# Nanobody substitutions against a DUF1844 protein

The target is the DUF1844 domain-containing protein from Planctomycetes bacterium Pla133.

Target sequence: MLPGGDFKLFLTRLGYQAMLSLGLIENPATGKARREESQARMVLQDLRMLAHKTEGNLDIDEMEALTNLVRDLERHLGEDE

Starting nanobody, numbered sequentially: EVQLVESGGGLVQPGGSLRLSCAASGFNLIYYRMSWVRQAPGKGLEWVSYILPLVNITNYADSVKGRFTISRDNSKNTLYLQMNSLRAEDTASYYCARSYLLSPRYDVWGQGTLVTVSS

Predicted complex (target, then binder):
């Protein structure tokens, strides 16, 4: 009974790539958090491509998860100026 | 229809323990950052702890480290806060709250459960 199962799981993994790239959690290999904006922008680019390719094919839960992830990542990268 | 309902609050003596529960409905809590936030009488909100989606990465406010443990039971869609070695300054209403992984804000709140630590 899990809404948005495999797709939301995939989005969460992309979200963790963004968190690492934004320095919001520690890199397990170094034990340190480091912001690498170019890598975070690549995740944003991937999410935007995914939004385009899945248009009209997501349920409400999946669409909300993707929309919020894009918006929040844009905010962290200053693209909501 | 998205809802969080806390329970388990009450009166406890200093040094005692309590376990708070937060039952989630209308969504699967494993996909969200889940947090405990408290409000002592006459004070503002104080973040207590969070657990990240999918993994058991947790974090705690310095004031509760080593005494409180956040956890979840995915089969019951329930978040927990185990509170040990309670002190008078832990007296507060405790809220569970949901947020998206990268969001600075909570979008769903429970009603709160009151914890009173008093001799």
């Amino acid at each position: 009974m899990l809404p948005g199962g495999d797709f939301k799981l995939f989005l969460t993994r992309l979200g963790y790539q963004a968190m690492l790239s934004l320095g919001l959690i520690e890199n397990p290999a170094t034990g340190k958090a480091r912001r690498e904006e170019s890598q975070a922008r690549m995740v944003l680019q991937d999410l935007r491509m995914l939004a385009h390719k899945t248009e009209g094919n997501l349920d409400i839960d999946e669409m909300e998860a993707l929309t919020n992830l894009v918006r929040d990542l844009e905010r962290h990268l200053g693209e909501d100026e | 229809e998205v809802q969080l309902v806390e329970s388990g609050g009450g009166l406890v003596q200093p040094g005692g323990s309590l376990r708070l529960s937060c039952a989630a409905s209308g969504f699967n809590l494993i996909y969200y950052r889940m947090s405990w936030v408290r409000q002592a009488p006459g004070k503002g909100l104080e973040w207590v702890s969070y657990i990240l989606p999918l993994v058991n990465i947790t974090n705690y406010a310095d004031s509760v480290k080593g005494r409180f443990t956040i956890s979840r039971d995915n089969s019951k869609n329930t978040l927990y806060l185990q509170m040990n070695s309670l002190r008078a300054e832990d007296t507060a209403s405790y809220y569970c709250a949901r947020s998206y992984l990268l969001s600075p804000r909570y979008d769903v709140w429970g009603q709160g459960t009151l914890v009173t630590v008093s001799s």

All structures and binding effects here come from computation, not experiment.

## Design 1

Is the binder likely to gain or lose affinity with P to F at position 53 and L to Y at position 102?

Result: It likely loses affinity, and no reliable pose emerges. Originally, P53 in CDR2 contacts target T12 and Y16, while L102 in CDR3 packs against target M19, L69 and L73. Either aromatic ring may be too bulky. Only predicted gains are carried forward, so the starting sequence remains the working design.

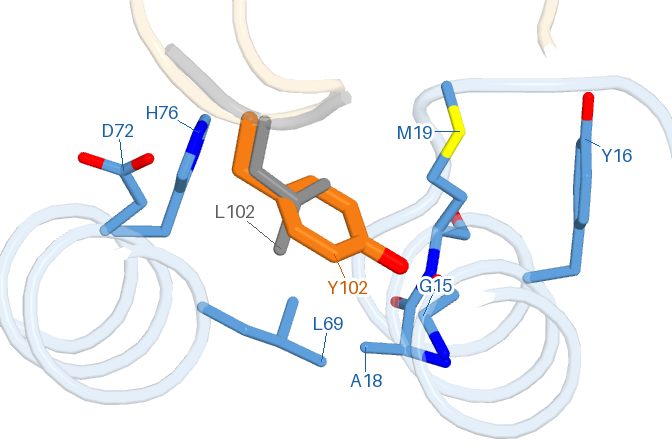
L to Y at position 102, overlaid on the earlier pose near target M19, L69 and H76, with the old side chain gray, the new orange and target residues blue. Throughout, dashed lines are the polar contacts of just the one model drawn; a bond that most other predictions lack is treated as absent in the text.

## Design 2

In what direction, if any, would N to T at position 28 and Y to F at position 31, both in CDR1, move predicted binding?

Result: It stays about level. Neither residue at 28 touches the target consistently. F31 packs against target K8 and L9 as Y31 does, suggesting the hydroxyl is dispensable.

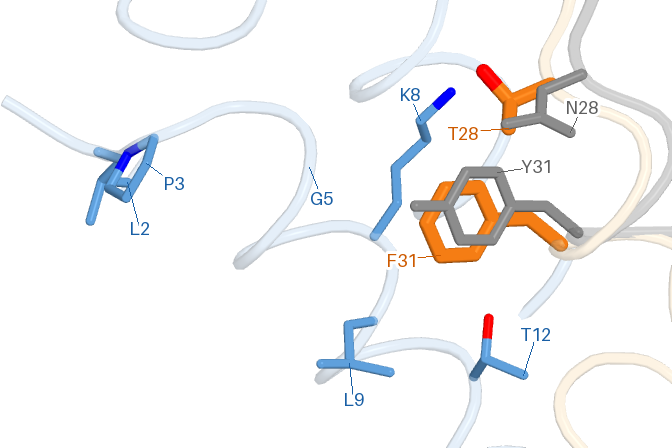
N to T at position 28 and Y to F at position 31, near target K8 and L9.

## Design 3

How do L to Y at position 54 and L to N at position 101 alter the modelled interaction?

Result: It is greatly diminished, with no dependable pose. Binder L54 normally rests on target L9 and T12, and L101 on target G15, Y16 and M19. Added bulk at 54 or polarity at 101 could disrupt this packing.

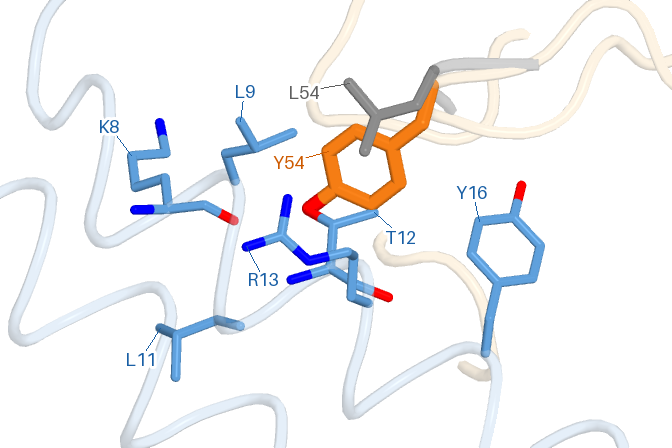
L to Y at position 54, overlaid on the earlier pose near target L9 and T12.

## Design 4

Describe the change in predicted affinity from Y to T at position 100 and L to V at position 102.

Result: Predicted affinity falls sharply, and the binder's placement becomes uncertain. Both side chains shrink, so they may fall short of their target partners: N68 for position 100, and M19, L69 and L73 for 102.

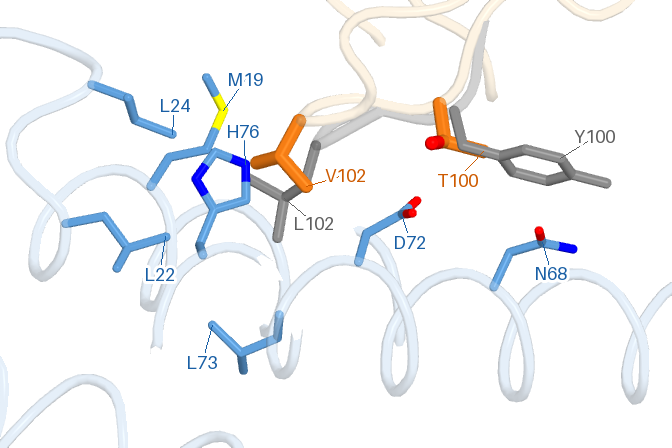
Y to T at position 100 and L to V at position 102, overlaid on the earlier pose near target M19, N68 and L73.

## Design 5

Would you expect L to F at position 54 to loosen the binder's hold?

Result: Yes, the predicted hold loosens, leaving no trustworthy pose. Phenylalanine is hydrophobic like leucine, so the likely problem is fitting a rigid ring against target L9 and T12.

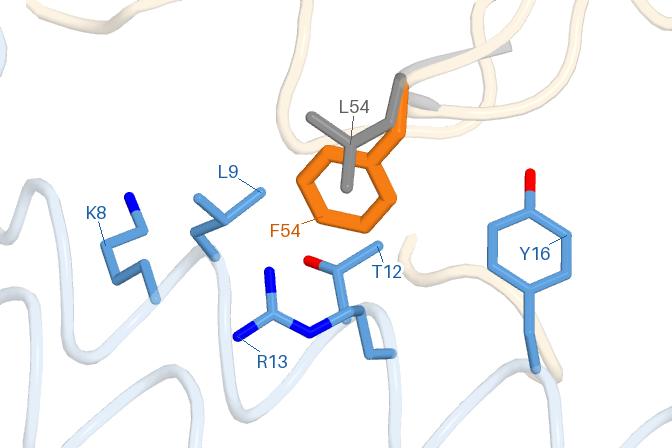
L to F at position 54, overlaid on the earlier pose near target L9 and T12.

## Design 6

Before ordering Y to E at position 31, should you expect it to hurt binding?

Result: No, it is predicted to help. Tyrosine's packing against target K8 and L9 gives way to a salt bridge with K8, whose positive charge appears better served by an acid than a ring. This becomes the working design.

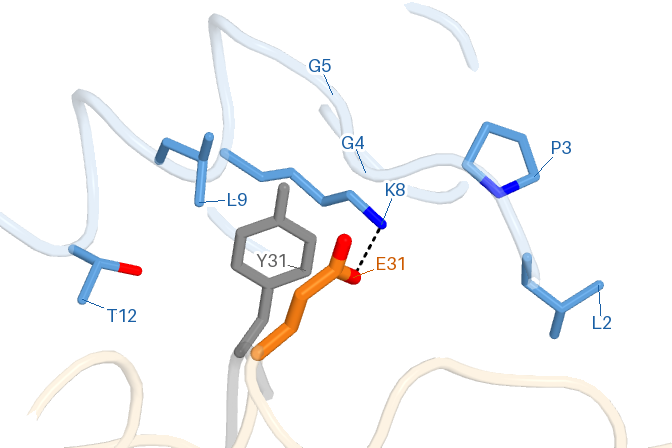
Y to E at position 31, near target K8 and L9.

## Design 7

Assess the likely effect on affinity of Y to K at position 100 with L to V at position 101.

Result: A large loss is likely, and the pose is unresolved. Binder Y100 lies against target A65 and N68, and L101 against target G15, Y16 and M19. Losing the ring or shortening the leucine could weaken this CDR3 packing.

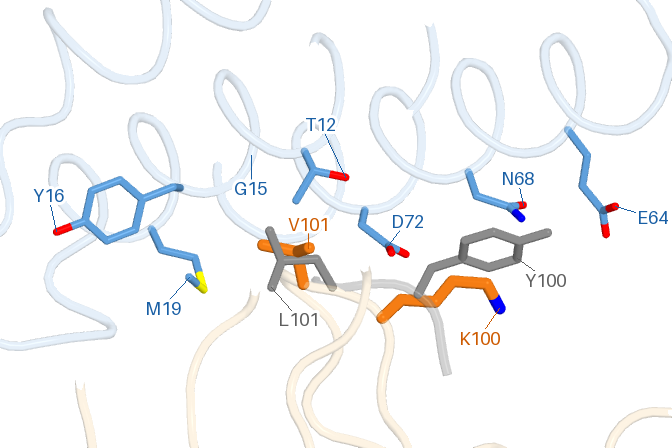
Y to K at position 100 and L to V at position 101, near target Y16, M19 and N68.

## Design 8

Which way, if any, would G to R at position 26 and L to R at position 101 move predicted binding?

Result: Steeply downward, with no convincing pose. Binder G26 only grazes target L2, so the likelier cause is a charge entering the largely nonpolar site of L101, though the pairing leaves this unproven.

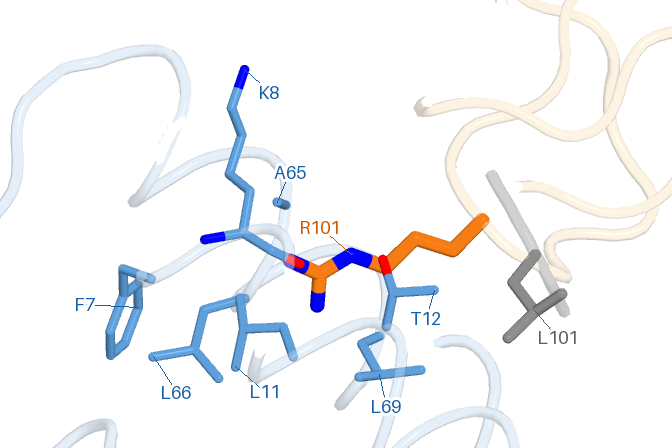
L to R at position 101, overlaid on the earlier pose near target K8, L11 and T12.

## Design 9

State how P to E at position 104, in CDR3, alters the modelled interaction.

Result: It is essentially unaltered. Packing against target R75 becomes a salt bridge with it, but binder L102 loses contact with target D72. The two may cancel, and the substitution is not kept.

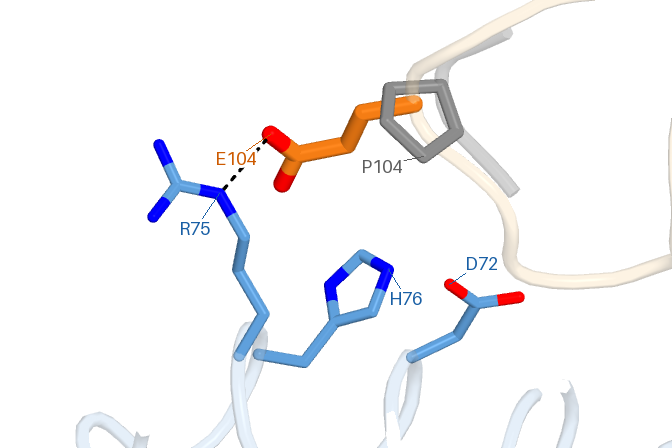
P to E at position 104, near target D72 and R75.

## Design 10

What happens to predicted affinity with E to P at position 31 and S to G at position 103?

Result: It falls steeply, and no pose is well supported. Proline cannot form the salt bridge to target K8. Glycine may also loosen CDR3, where the backbone of S103 hydrogen-bonds to target D72.

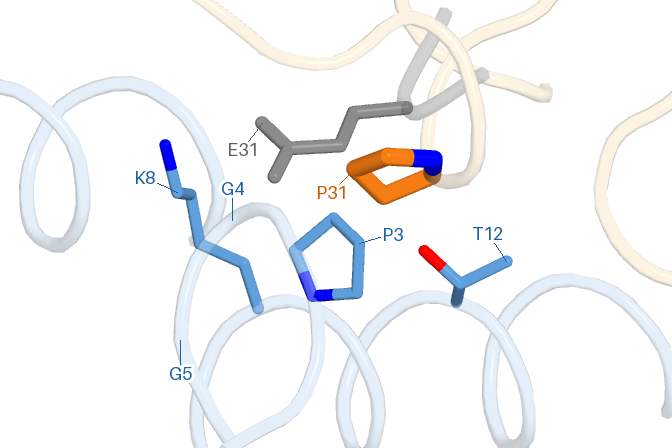
E to P at position 31, near target G4 and K8.

## Design 11

Would you expect L to V at position 52 and L to R at position 101 to loosen the hold?

Result: Yes, the predicted hold loosens greatly, and placement is doubtful. Both binder leucines pack against target Y16. R101 also appears in design 8's large loss, so little can be concluded about valine.

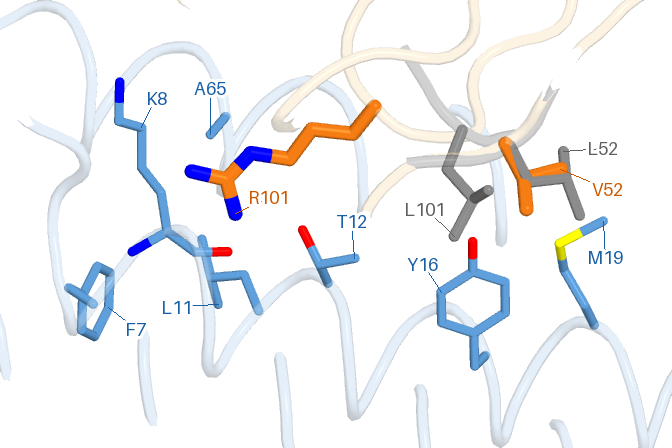
L to V at position 52 and L to R at position 101, overlaid on the earlier pose near target Y16 and M19.

## Design 12

Before ordering L to N at position 101 alone, should you expect binding to suffer?

Result: Yes, predicted binding suffers badly, with no settled pose. Asparagine is near leucine in size but polar, suggesting that target G15, Y16 and M19 need a hydrophobic partner. This substitution could by itself explain design 3.

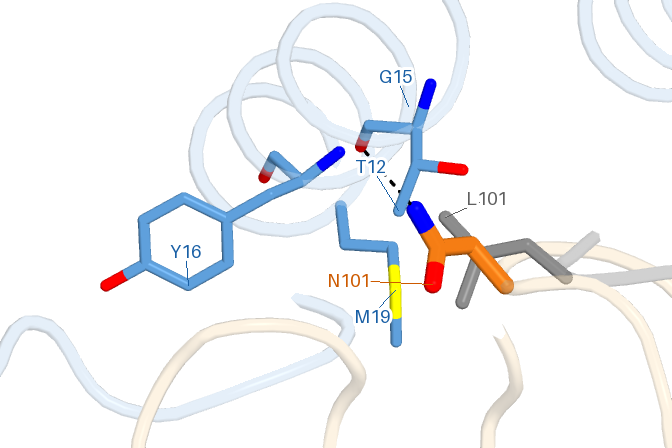
L to N at position 101, near target G15, Y16 and M19.

## Design 13

Is L to V at position 54 likely to gain or lose affinity?

Result: Likely neither. Valine keeps the contact with target T12 but not L9, and binder L102 loses contact with target D72. Position 54 seems to tolerate shrinking better than enlargement. The working design is unchanged.

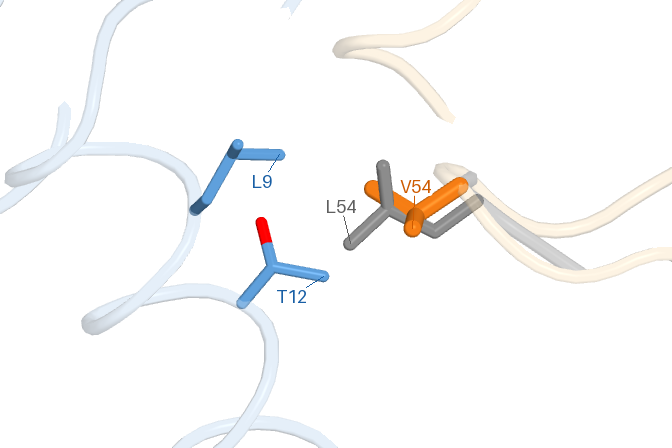
L to V at position 54, near target L9 and T12.

## Design 14

In what direction, if any, would S to H at position 103 and P to T at position 104 move predicted binding?

Result: Upward. The backbone hydrogen bond from 103 switches from target D72 to H76. T104 keeps proline's contact with target R75, while also packing against and hydrogen-bonding to D72. Binder L102 trades target D72 for H76, while binder P53 and Y100 lose target T12 and A65, respectively. The richer polar network may explain the gain, and both substitutions join the working design.

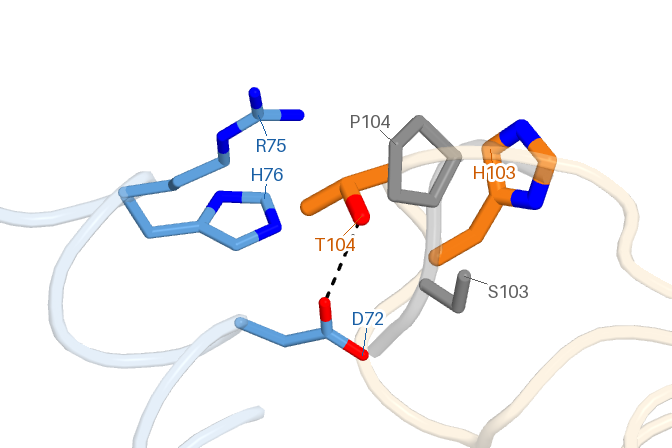
S to H at position 103 and P to T at position 104, near target D72, R75 and H76.

## Design 15

How do E to Y at position 31 and T to P at position 104 alter the modelled interaction?

Result: It is much diminished, and the pose becomes unreliable. These reversions remove the groups behind E31's bonds to target K8 and the G4 backbone, and T104's hydrogen bond to target D72. H103 evidently cannot compensate.

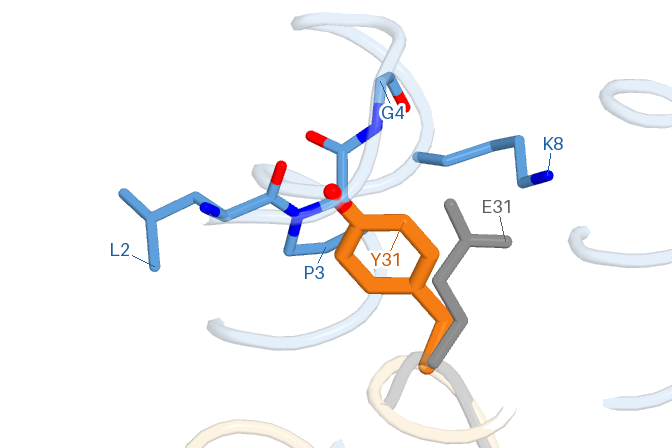
E to Y at position 31, overlaid on the earlier pose near target G4 and K8.

## Design 16

Describe the change in predicted affinity from L to D at position 52 and Y to F at position 100.

Result: It drops sharply, without a credible pose. Aspartate puts a charge where leucine packs against target Y16, and phenylalanine cannot make Y100's hydrogen bond to target E64 in the working design. Either could be responsible.

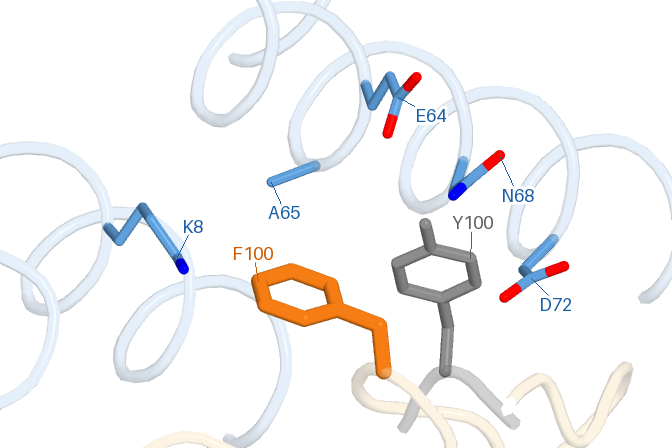
Y to F at position 100, near target E64 and N68.

## Design 17

Would you expect P to L at position 53 and L to I at position 102 to loosen the hold?

Result: Yes, the predicted hold is far looser, and placement is unclear. Proline may shape CDR2 for its backbone hydrogen bond to target Y16. Isoleucine branches earlier than leucine and may fit poorly against target M19, L69, L73 and H76.

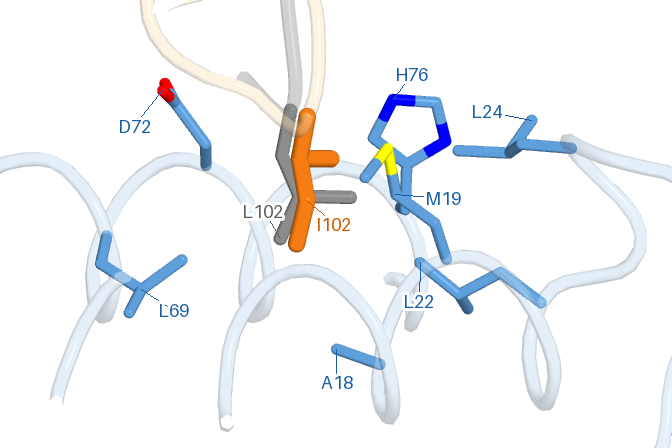
L to I at position 102, near target M19, L69 and H76.

## Design 18

Before ordering N to T at position 28 with L to A at position 52, should you expect harm to binding?

Result: Yes, predicted binding suffers heavily. Position 28 goes from brushing target G4 to packing against P3, A52 still touches target Y16, and binder L102 loses target H76. These shifts hardly explain so large a loss. Since T28 seems harmless in design 2, alanine's smaller surface is the likelier cause.

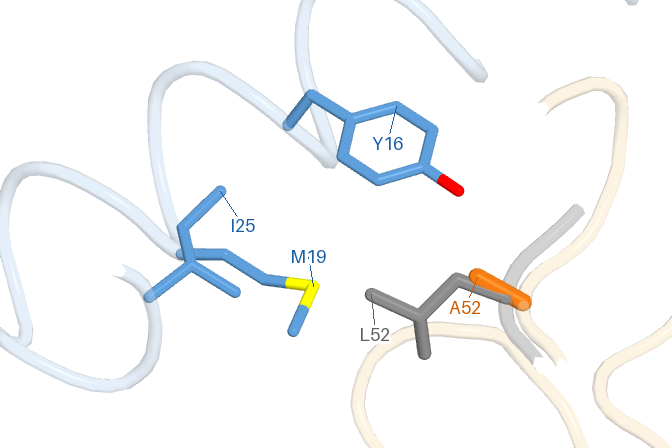
L to A at position 52, near target Y16 and M19.

## Design 19

Assess the likely effect on affinity of L to E at position 54 with V to T at position 55.

Result: A gain is likely. E54 packs against target L9 and T12, where leucine in the working design touches P3 and T12. T55 keeps valine's packing against target Y16 and adds a hydrogen bond to it. That bond may help, but neither substitution is tested alone. Both are kept.

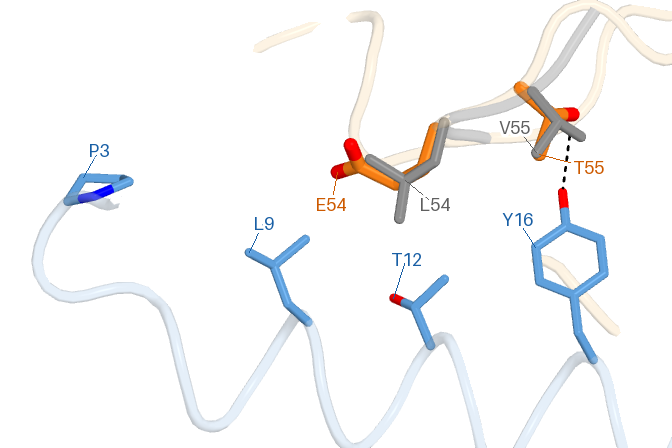
L to E at position 54 and V to T at position 55, near target L9, T12 and Y16.

## What the predictions favor

Design 19 is the best overall, carrying E31, E54, T55, H103 and T104. Its predicted binding is far better than the start's, with moderate confidence in the interface.

Final sequence: EVQLVESGGGLVQPGGSLRLSCAASGFNLIEYRMSWVRQAPGKGLEWVSYILPETNITNYADSVKGRFTISRDNSKNTLYLQMNSLRAEDTASYYCARSYLLHTRYDVWGQGTLVTVSS

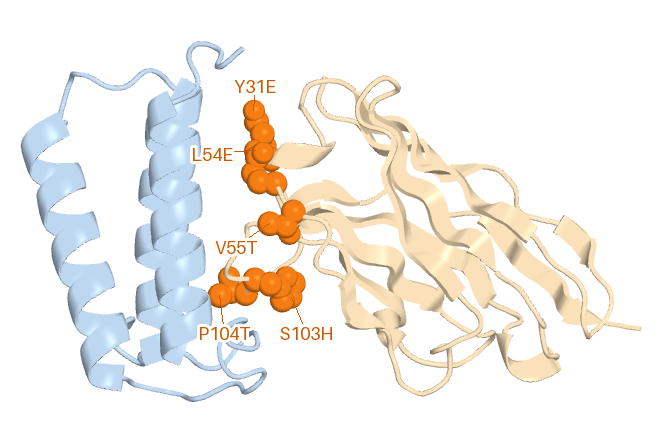
The final complex, with the target pale blue, the binder pale orange and changed side chains as orange spheres.

The predictions favor a hydrophobic center: binder L101 against target G15, Y16 and M19, and L102 against target M19, L69, L73 and H76. Binder L52, P53 and Y100 also seem worth preserving, although for these and L102 the evidence comes only from paired substitutions.

Around that center, they favor polar partners: an acid at 31 for target K8, T55 for target Y16, and H103 with T104 for target D72, R75 and H76. Position 54 accepts leucine, valine or, alongside T55, glutamate.

They disfavor polar or charged residues at 101, aromatic bulk at 54 and, less certainly, smaller side chains at 52. Binder R105 remains near the like-charged target R71, a possible repulsion left untested.